A loop leucine, contacted by framework and CDR residues alike, marked the site that the starting nanobody (VHH) occupied on a bacterial DUF302 domain-containing protein. All structures and outcomes here were predicted computationally from the modelled interface, and none was measured. Numbering runs sequentially along each chain rather than by an antibody scheme.

Target: MALNLGISRTVKLDFDDAVARVKEVFKENGFGAITEMDVKKILKEKIGADFKKYTILGMCNPKIAMEAISVSDDIGLLLPCNVCVYENKNGEIVVSAINPETLLGLVDIKEMNEKASIVKEKIIKSIDNI

Starting nanobody: QVQLQESGGGLVQAGGSLRLSCAASGNDFKVVIAGWYRQAPGKERELVAGILSNGRAGYADSVKGRFTISRDNAKNTVYLQMNSLKPEDTAVYYCAVVAVLLGPFPLPGLYWGQGTQVTVSS

Computed backbone of the complex, before any changes:
């Protein structure tokens, strides 16, 4: 039933270095981090919870984003492309990026399929170069 | 969380018609993309039709001109009108949606229904 929502890799960097490296490699592939949510900090501040190291980066290529929104305004609800960096149960640092083909593949519209494929390839290239 | 319930499947003669429905339920969500997939025994699940919130739709080549996808955003319901059915259309049909859970951390997700059987006799 479930499709794989993410493209993931365990990395040999500590948490802060992993976040920085993710921003660097995604920028090299045309995606800037336009949002950054420190989930551990936010949950501590908002509800007093102690949470594991977890950051969500919103990655954006502005031209691709503009073209996607132009297909349908509500596509903006799926943007930006989130990349999660977190510590798993074993203390390993994981980088997990959304797979745009999983989300956008429900619609057989040529221009959306082409953009989802391009974005997926860039995400894979970025994750491979961490 | 979003739950999907398909209905409208059944047995139909070749050349006949069926209309499938998929109702989405849950708290504080918005369906962005909806679609229908099908899976025949021993085959991979394949996309049949998909629809955006603005009504723009796409179809697999095998169903173009015969099937029409539509949605009622107020009811969070997606429909598949299937006309001129062929034995090759026999499959379990699954509704799927990409929805965003609304809240302080809006999160997109992919949700699937349990499937409804469509059987087209020759």
């Amino acid at each position: 039933m479930a499709l794989n929502l993410g493209i993931s890799r365990t990395v040999k960097l500590d948490f802060d270095d992993a976040v920085a490296r993710v921003k660097e490699v995604f920028k090299e592939n045309g995606f800037g981090a336009i949002t950054e949510m420190d989930v551990k900090k936010i949950l501590k501040e908002k509800i007093g919870a102690d949470f594991k190291k977890y950051t969500i980066l919103g990655m954006c290529n502005p031209k691709i984003a503009m073209e996607a929104i132009s297909v349908s305004d509500d596509i903006g609800l799926l943007l930006p492309c989130n990349v999660c960096v977190y510590e798993n149960k074993n203390g390993e640092i994981v980088v997990s990026a959304i797979n745009p083909e999983t989300l956008l593949g429900l619609v057989d519209i040529k221009e959306m399929n082409e953009k989802a494929s391009i974005v997926k390839e860039k995400i894979i290239k970025s994750i491979d170069n961490i | 969380q979003v739950q999907l319930q398909e209905s409208g499947g059944g047995l139909v003669q070749a050349g006949g018609s069926l209309r499938l429905s998929c109702a989405a339920s849950g708290n504080d969500f918005k369906v962005v993309i909806a679609g229908w997939y099908r899976q025949a025994p021993g085959k991979e699940r394949e996309l049949v039709a998909g629809i955006l919130s603005n009504g723009r739709a796409g179809y697999a080549d095998s169903v173009k001109g015969r099937f029409t996808i539509s949605r009622d955003n107020a009811k969070n319901t997606v429909y598949l009108q299937m006309n001129s059915l062929k034995p090759e259309d026999t499959a379990v049909y699954y509704c799927a949606v990409v929805a965003v859970l609304l809240g302080p951390f809006p999160l997109p997700g992919l949700y699937w229904g349990q499937g409804t059987q469509v059987t087209v006799s020759s």

## Mutant 1

Lys30Leu/Ile33Asn/Gly50Pro was predicted to bind far worse than the starting design and could not be placed reliably. In CDR1, Lys30 had formed a salt bridge with target Asp74, while Ile33 had rested against target Leu78, Leu104, Leu106 and Val107. Losing the charge, burying an amide or constraining the CDR2 backbone with proline could each have contributed.

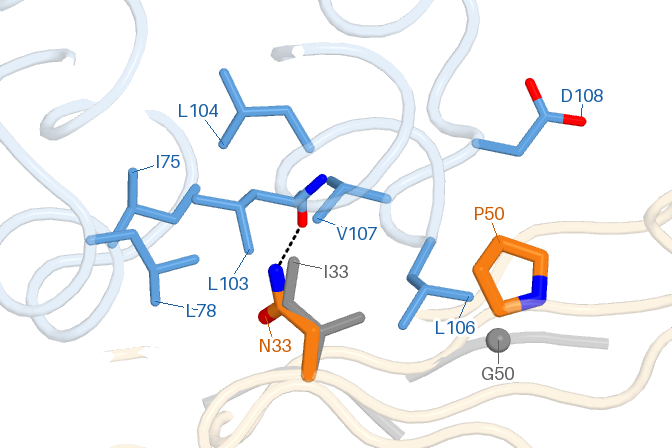
Ile33Asn and Gly50Pro near target Leu78, Leu104, Leu106 and Val107, with old side chains gray, new ones orange and target residues blue. Throughout, dashed lines are the polar contacts of just the one model drawn; the text counts only contacts that most of the models share.

## Mutant 2

Ser53Arg/Ala57Tyr/Phe105Glu was expected to reduce affinity sharply, and its pose was uncertain. Ser53 had hydrogen-bonded to target Asp74, and Ala57 had only grazed Ile109. CDR3 Phe105 had lain against target Met37 and Ile42, nonpolar neighbors probably ill suited to glutamate.

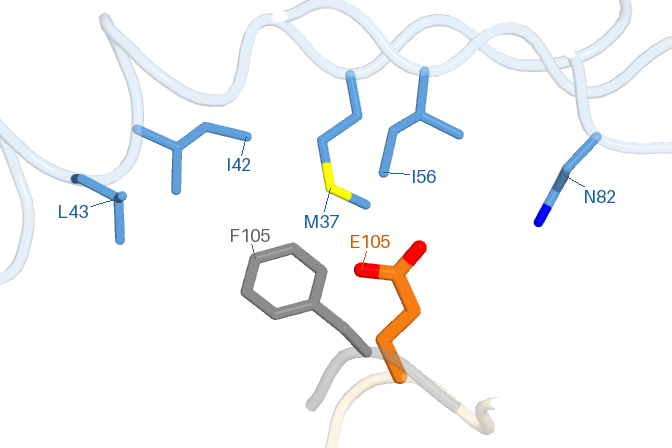
Phe105Glu beside target Met37, Ile42 and Leu43.

## Mutant 3

Asn54Ile/Gly58Ser was predicted to be harmless but no improvement, so the starting design was retained. Within CDR2, Ser58 gained a hydrogen bond to the backbone of target Asp108, while Ile54 lost asparagine's bond to the Val71 backbone. Gain and loss may have cancelled.

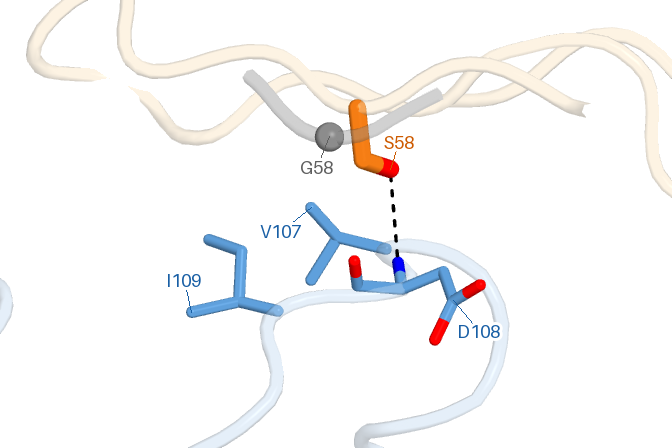
Gly58Ser beside target Val107, Asp108 and Ile109.

## Mutant 4

Ile51Leu/Arg56His/Ala57Lys scored below the starting design, with no dependable binding geometry. Ile51 and Ala57 had been peripheral, but Arg56 had contacted target Val71 and Ile109 and paired with Glu111. Histidine, shorter and mostly neutral, would be unlikely to preserve that salt bridge.

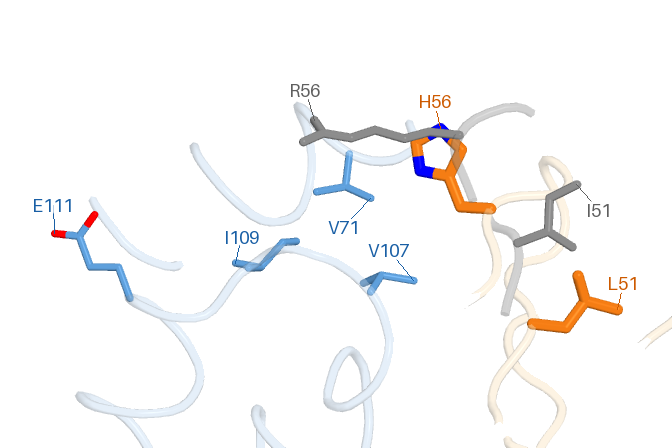
Arg56His and Ile51Leu near target Val71, Val107, Ile109 and Glu111.

## Mutant 5

Gly50Arg/Ile51Lys was predicted to impair binding and left the nanobody's position unresolved. Both original residues had only brushed the target, Gly50 at Leu106 and Val107, and Ile51 at Val107. Long, charged side chains may have been hard to accommodate near this nonpolar loop or within the nanobody itself.

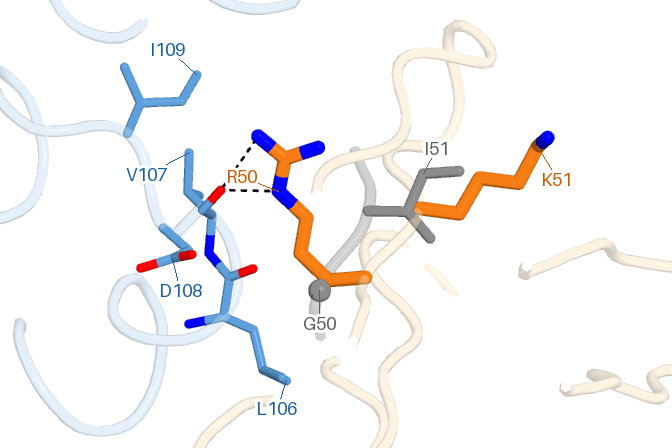
Gly50Arg and Ile51Lys near target Leu106, Val107 and Asp108.

## Mutant 6

Ser53Thr/Gly58Ser was expected to enhance affinity and became the best design so far. Ser58 again bonded to the backbone of target Asp108, this time with binder Asn54 retained. Thr53 stayed against target Asp74, though without serine's hydrogen bond in this model. The new backbone bond was a plausible source of the gain, but threonine may also have helped.

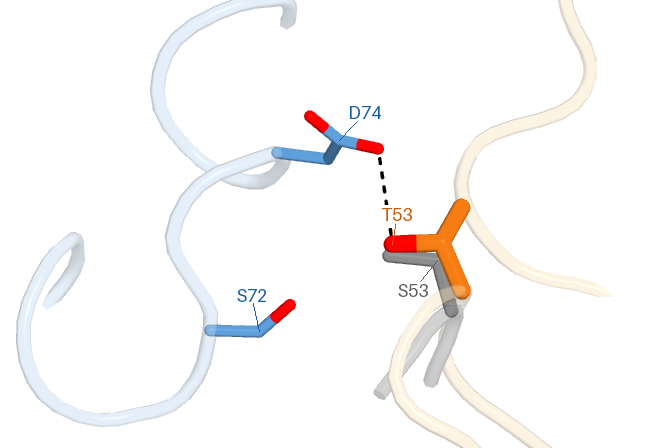
Ser53Thr beside target Ser72 and Asp74.

## Mutant 7

Gly50Phe/Thr53Lys scored far below the best design so far and yielded no credible complex. A ring at position 50 may have crowded target Leu106 and Val107. Lysine, although complementary in charge to target Asp74, may have been too long for the space threonine had occupied.

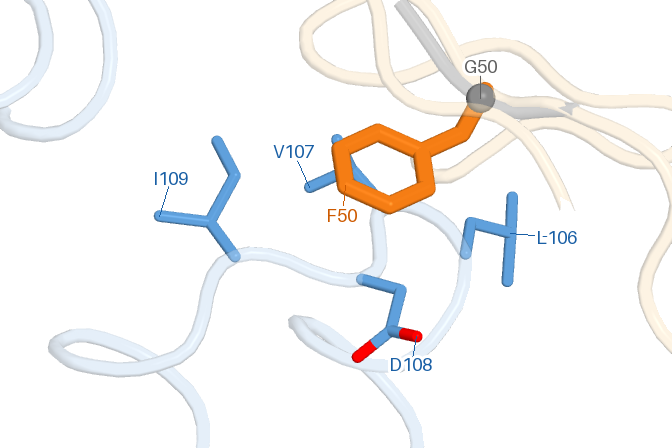
Gly50Phe near target Leu106 and Val107, with the mutant superimposed on the earlier design's pose.

## Mutant 8

Val97Lys/Val98Leu, in CDR3, was predicted to be harmful. Lys97, like valine, made only marginal contact with target Leu106. Leu98 kept valine's contacts with target Leu78 and Leu103 but lost Leu106, and framework contacts with target Met1 and Leu3 also lapsed. The longer side chain may have fitted less well.

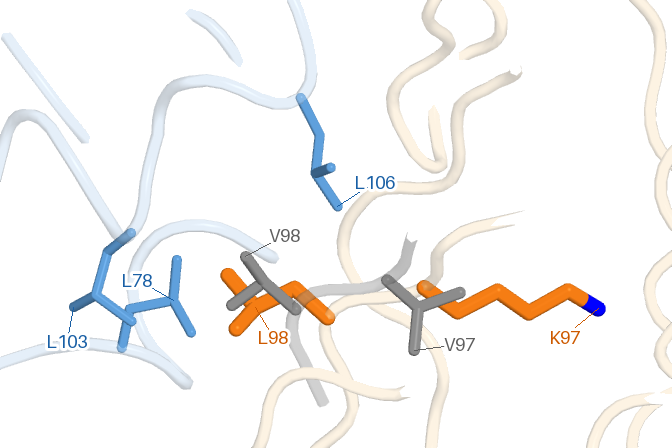
Val98Leu and Val97Lys near target Leu78, Leu103 and Leu106.

## Mutant 9

With Leu52His/Val98Leu, predicted binding was much worse, and no reliable pose emerged. CDR2 Leu52 had nestled among target Ser72, Val107, Ile109 and Met112. Because Leu98 had previously been compatible with a defined pose, the polar histidine in this largely hydrophobic patch was the likelier cause.

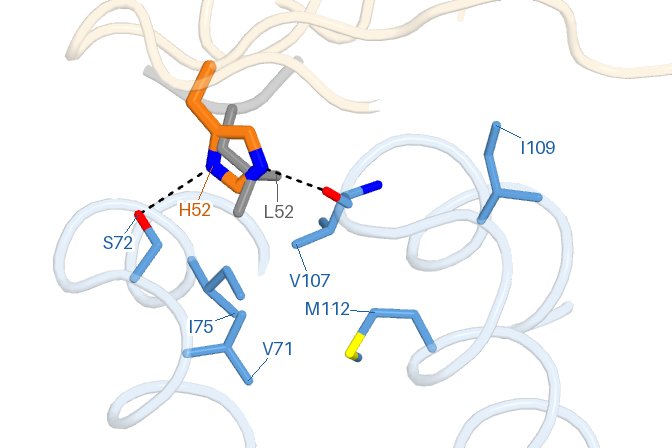
Leu52His among target Ser72, Val107, Ile109 and Met112.

## Mutant 10

Val98Ser/Leu107Arg/Leu110Met scored level with the best design so far and was not kept. Ser98 exchanged valine's contacts with target Leu78 and Leu106 for a hydrogen bond to the Leu103 backbone. Met110 reached target Thr102 and formed a main-chain bond with Leu3. Binder Arg107 found no stable partner, whereas leucine had grazed target Asn82.

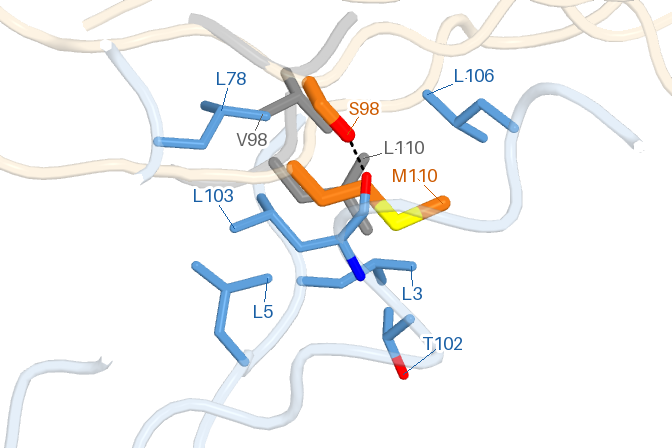
Leu110Met and Val98Ser near target Leu3, Thr102, Leu103 and Leu106.

## Mutant 11

Leu52Gln/Arg56Phe/Val97Ile was predicted to impair binding severely, leaving the arrangement of the complex in doubt. Glutamine brought polarity to the position facing target Val107 and Ile109, and phenylalanine could not pair with Glu111. Either seemed a likelier cause than the conservative change at peripheral position 97.

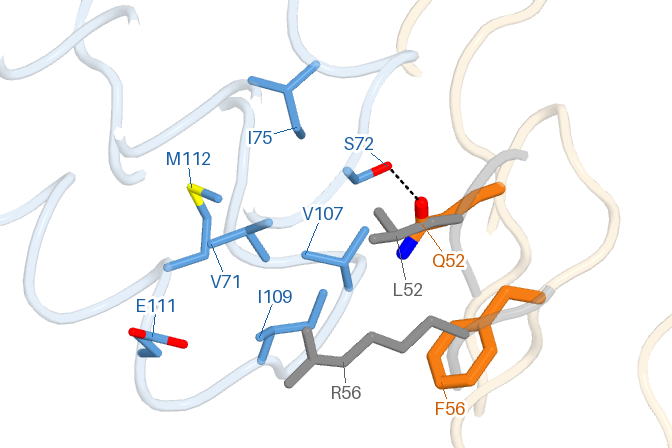
Leu52Gln and Arg56Phe near target Val107, Ile109, Glu111 and Met112.

## Mutant 12

Val98Ser/Pro106Arg/Leu110Met was predicted to improve binding and was carried forward, together with Thr53 and Ser58. Ser98 again bonded to the backbone of target Leu103, and Met110 added Thr102 to leucine's contacts with Leu3 and Leu106. Binder Arg106 hydrogen-bonded to the target Leu77 backbone, where proline had made no lasting contact. Comparison with mutant 10 suggested that the advantage came from this arginine, from retaining binder Leu107, or from both.

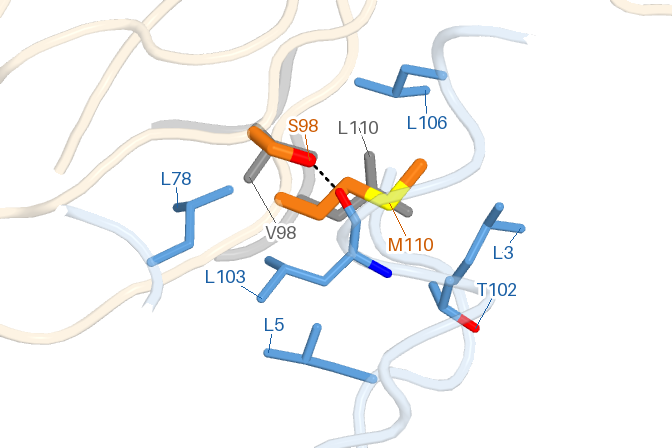
Leu110Met and Val98Ser alongside target Leu3, Thr102, Leu103 and Leu106.

## Mutant 13

Ser98Gly/Arg106Ser was expected to reduce affinity greatly relative to the new best design. The hydrogen bonds to the backbones of target Leu103 and Leu77 both disappeared, and binder Ile33 lost contact with target Ile75 and Leu78. The two bonds may therefore have helped seat the wider interface.

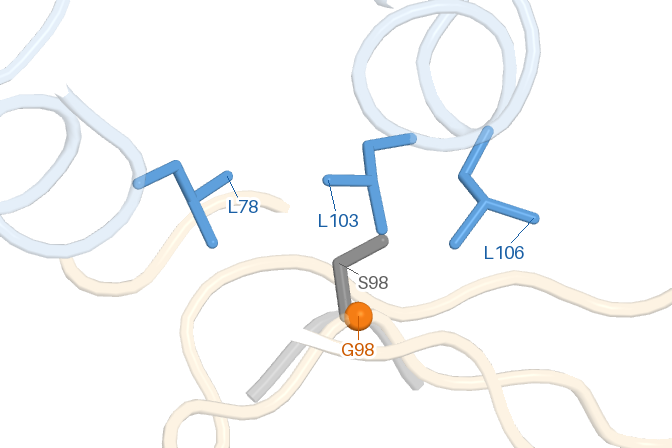
Ser98Gly near target Leu78, Leu103 and Leu106.

## Mutant 14

Gly50Leu/Ser58Asp was predicted to be very harmful, and no convincing pose was found. Aspartate replaced the serine bonded to target Asp108, bringing like charges together. Leucine, like the other replacements for Gly50, may have lacked room beside target Leu106 and Val107.

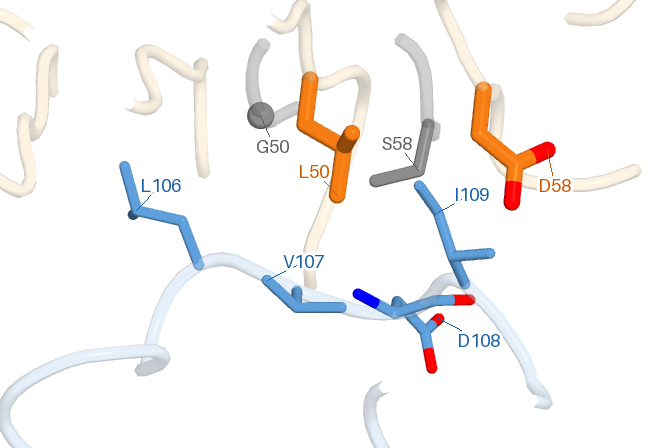
Gly50Leu and Ser58Asp near target Leu106, Val107 and Asp108.

## Mutant 15

Val32Ala/Ile33Lys/Phe105Tyr scored far below the best design so far, without a trustworthy placement. Val32 had contacted target Ile75, Leu77 and Leu78, and Phe105 had by now settled against Val39, Ile42 and Leu43. Alanine offered less surface and tyrosine added a hydroxyl, but lysine in the hydrophobic cluster around binder Ile33 was probably the most disruptive.

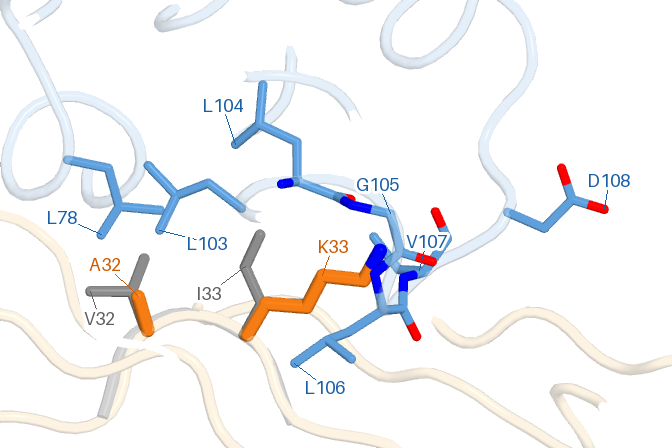
Ile33Lys and Val32Ala near target Leu78, Leu104, Leu106 and Val107, with the mutant overlaid on the earlier design's pose.

## Mutant 16

Val32Ile/Leu52Tyr was predicted to bind worse. Ile32 touched target Asp74 instead of Ile75, while Tyr52 added Val71 and Ile75 to leucine's contacts. However, binder Ile33 lost target Ile75, and Arg56 lost its salt bridge with Glu111, suggesting that the added bulk displaced more useful interactions.

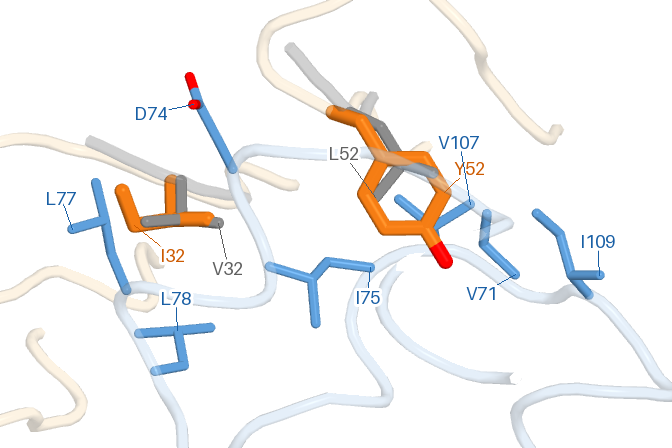
Leu52Tyr and Val32Ile near target Val71, Asp74, Ile75 and Leu78.

## Final design and target preferences

The best design overall was mutant 12, carrying Ser53Thr/Gly58Ser/Val98Ser/Pro106Arg/Leu110Met. It was predicted to bind far better than the starting nanobody, with moderate confidence in the modelled interface.

Final nanobody: QVQLQESGGGLVQAGGSLRLSCAASGNDFKVVIAGWYRQAPGKERELVAGILTNGRASYADSVKGRFTISRDNAKNTVYLQMNSLKPEDTAVYYCAVSAVLLGPFRLPGMYWGQGTQVTVSS

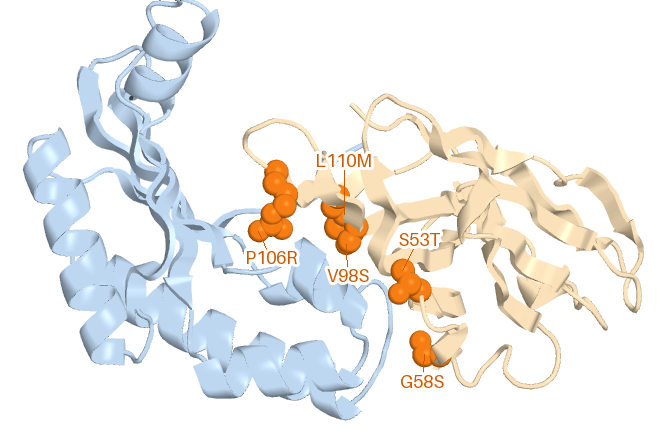
The final complex, with the target pale blue, the binder pale orange and side chains that differ from the start shown as orange spheres.

The predictions favored a closely fitted hydrophobic core. Binder Val32, Ile33 and Leu52 covered target Ile75, Leu77, Leu78, Leu104, Leu106, Val107 and Ile109. Framework Tyr37 and Leu47 also met target Leu106, while Phe105 and flexible Met110 extended the nonpolar surface to target Ile42 and Leu3, respectively.

Around this core, the favored design offered hydrogen bonds to the target backbone: Asn54 to Val71, Ser58 to Asp108, Ser98 to Leu103 and Arg106 to Leu77. Binder Lys30 and Arg56 paired with target Asp74 and Glu111, and the small hydroxyl-bearing Thr53 bonded to Ser72 and Asp74 in the final model.

The predictions disfavored replacing Gly50, adding polarity at binder positions 33, 52 or 105, placing long basic residues at 53 or an acid at 58, and losing Arg56. These preferences remained inferences, because every mutant combined several changes.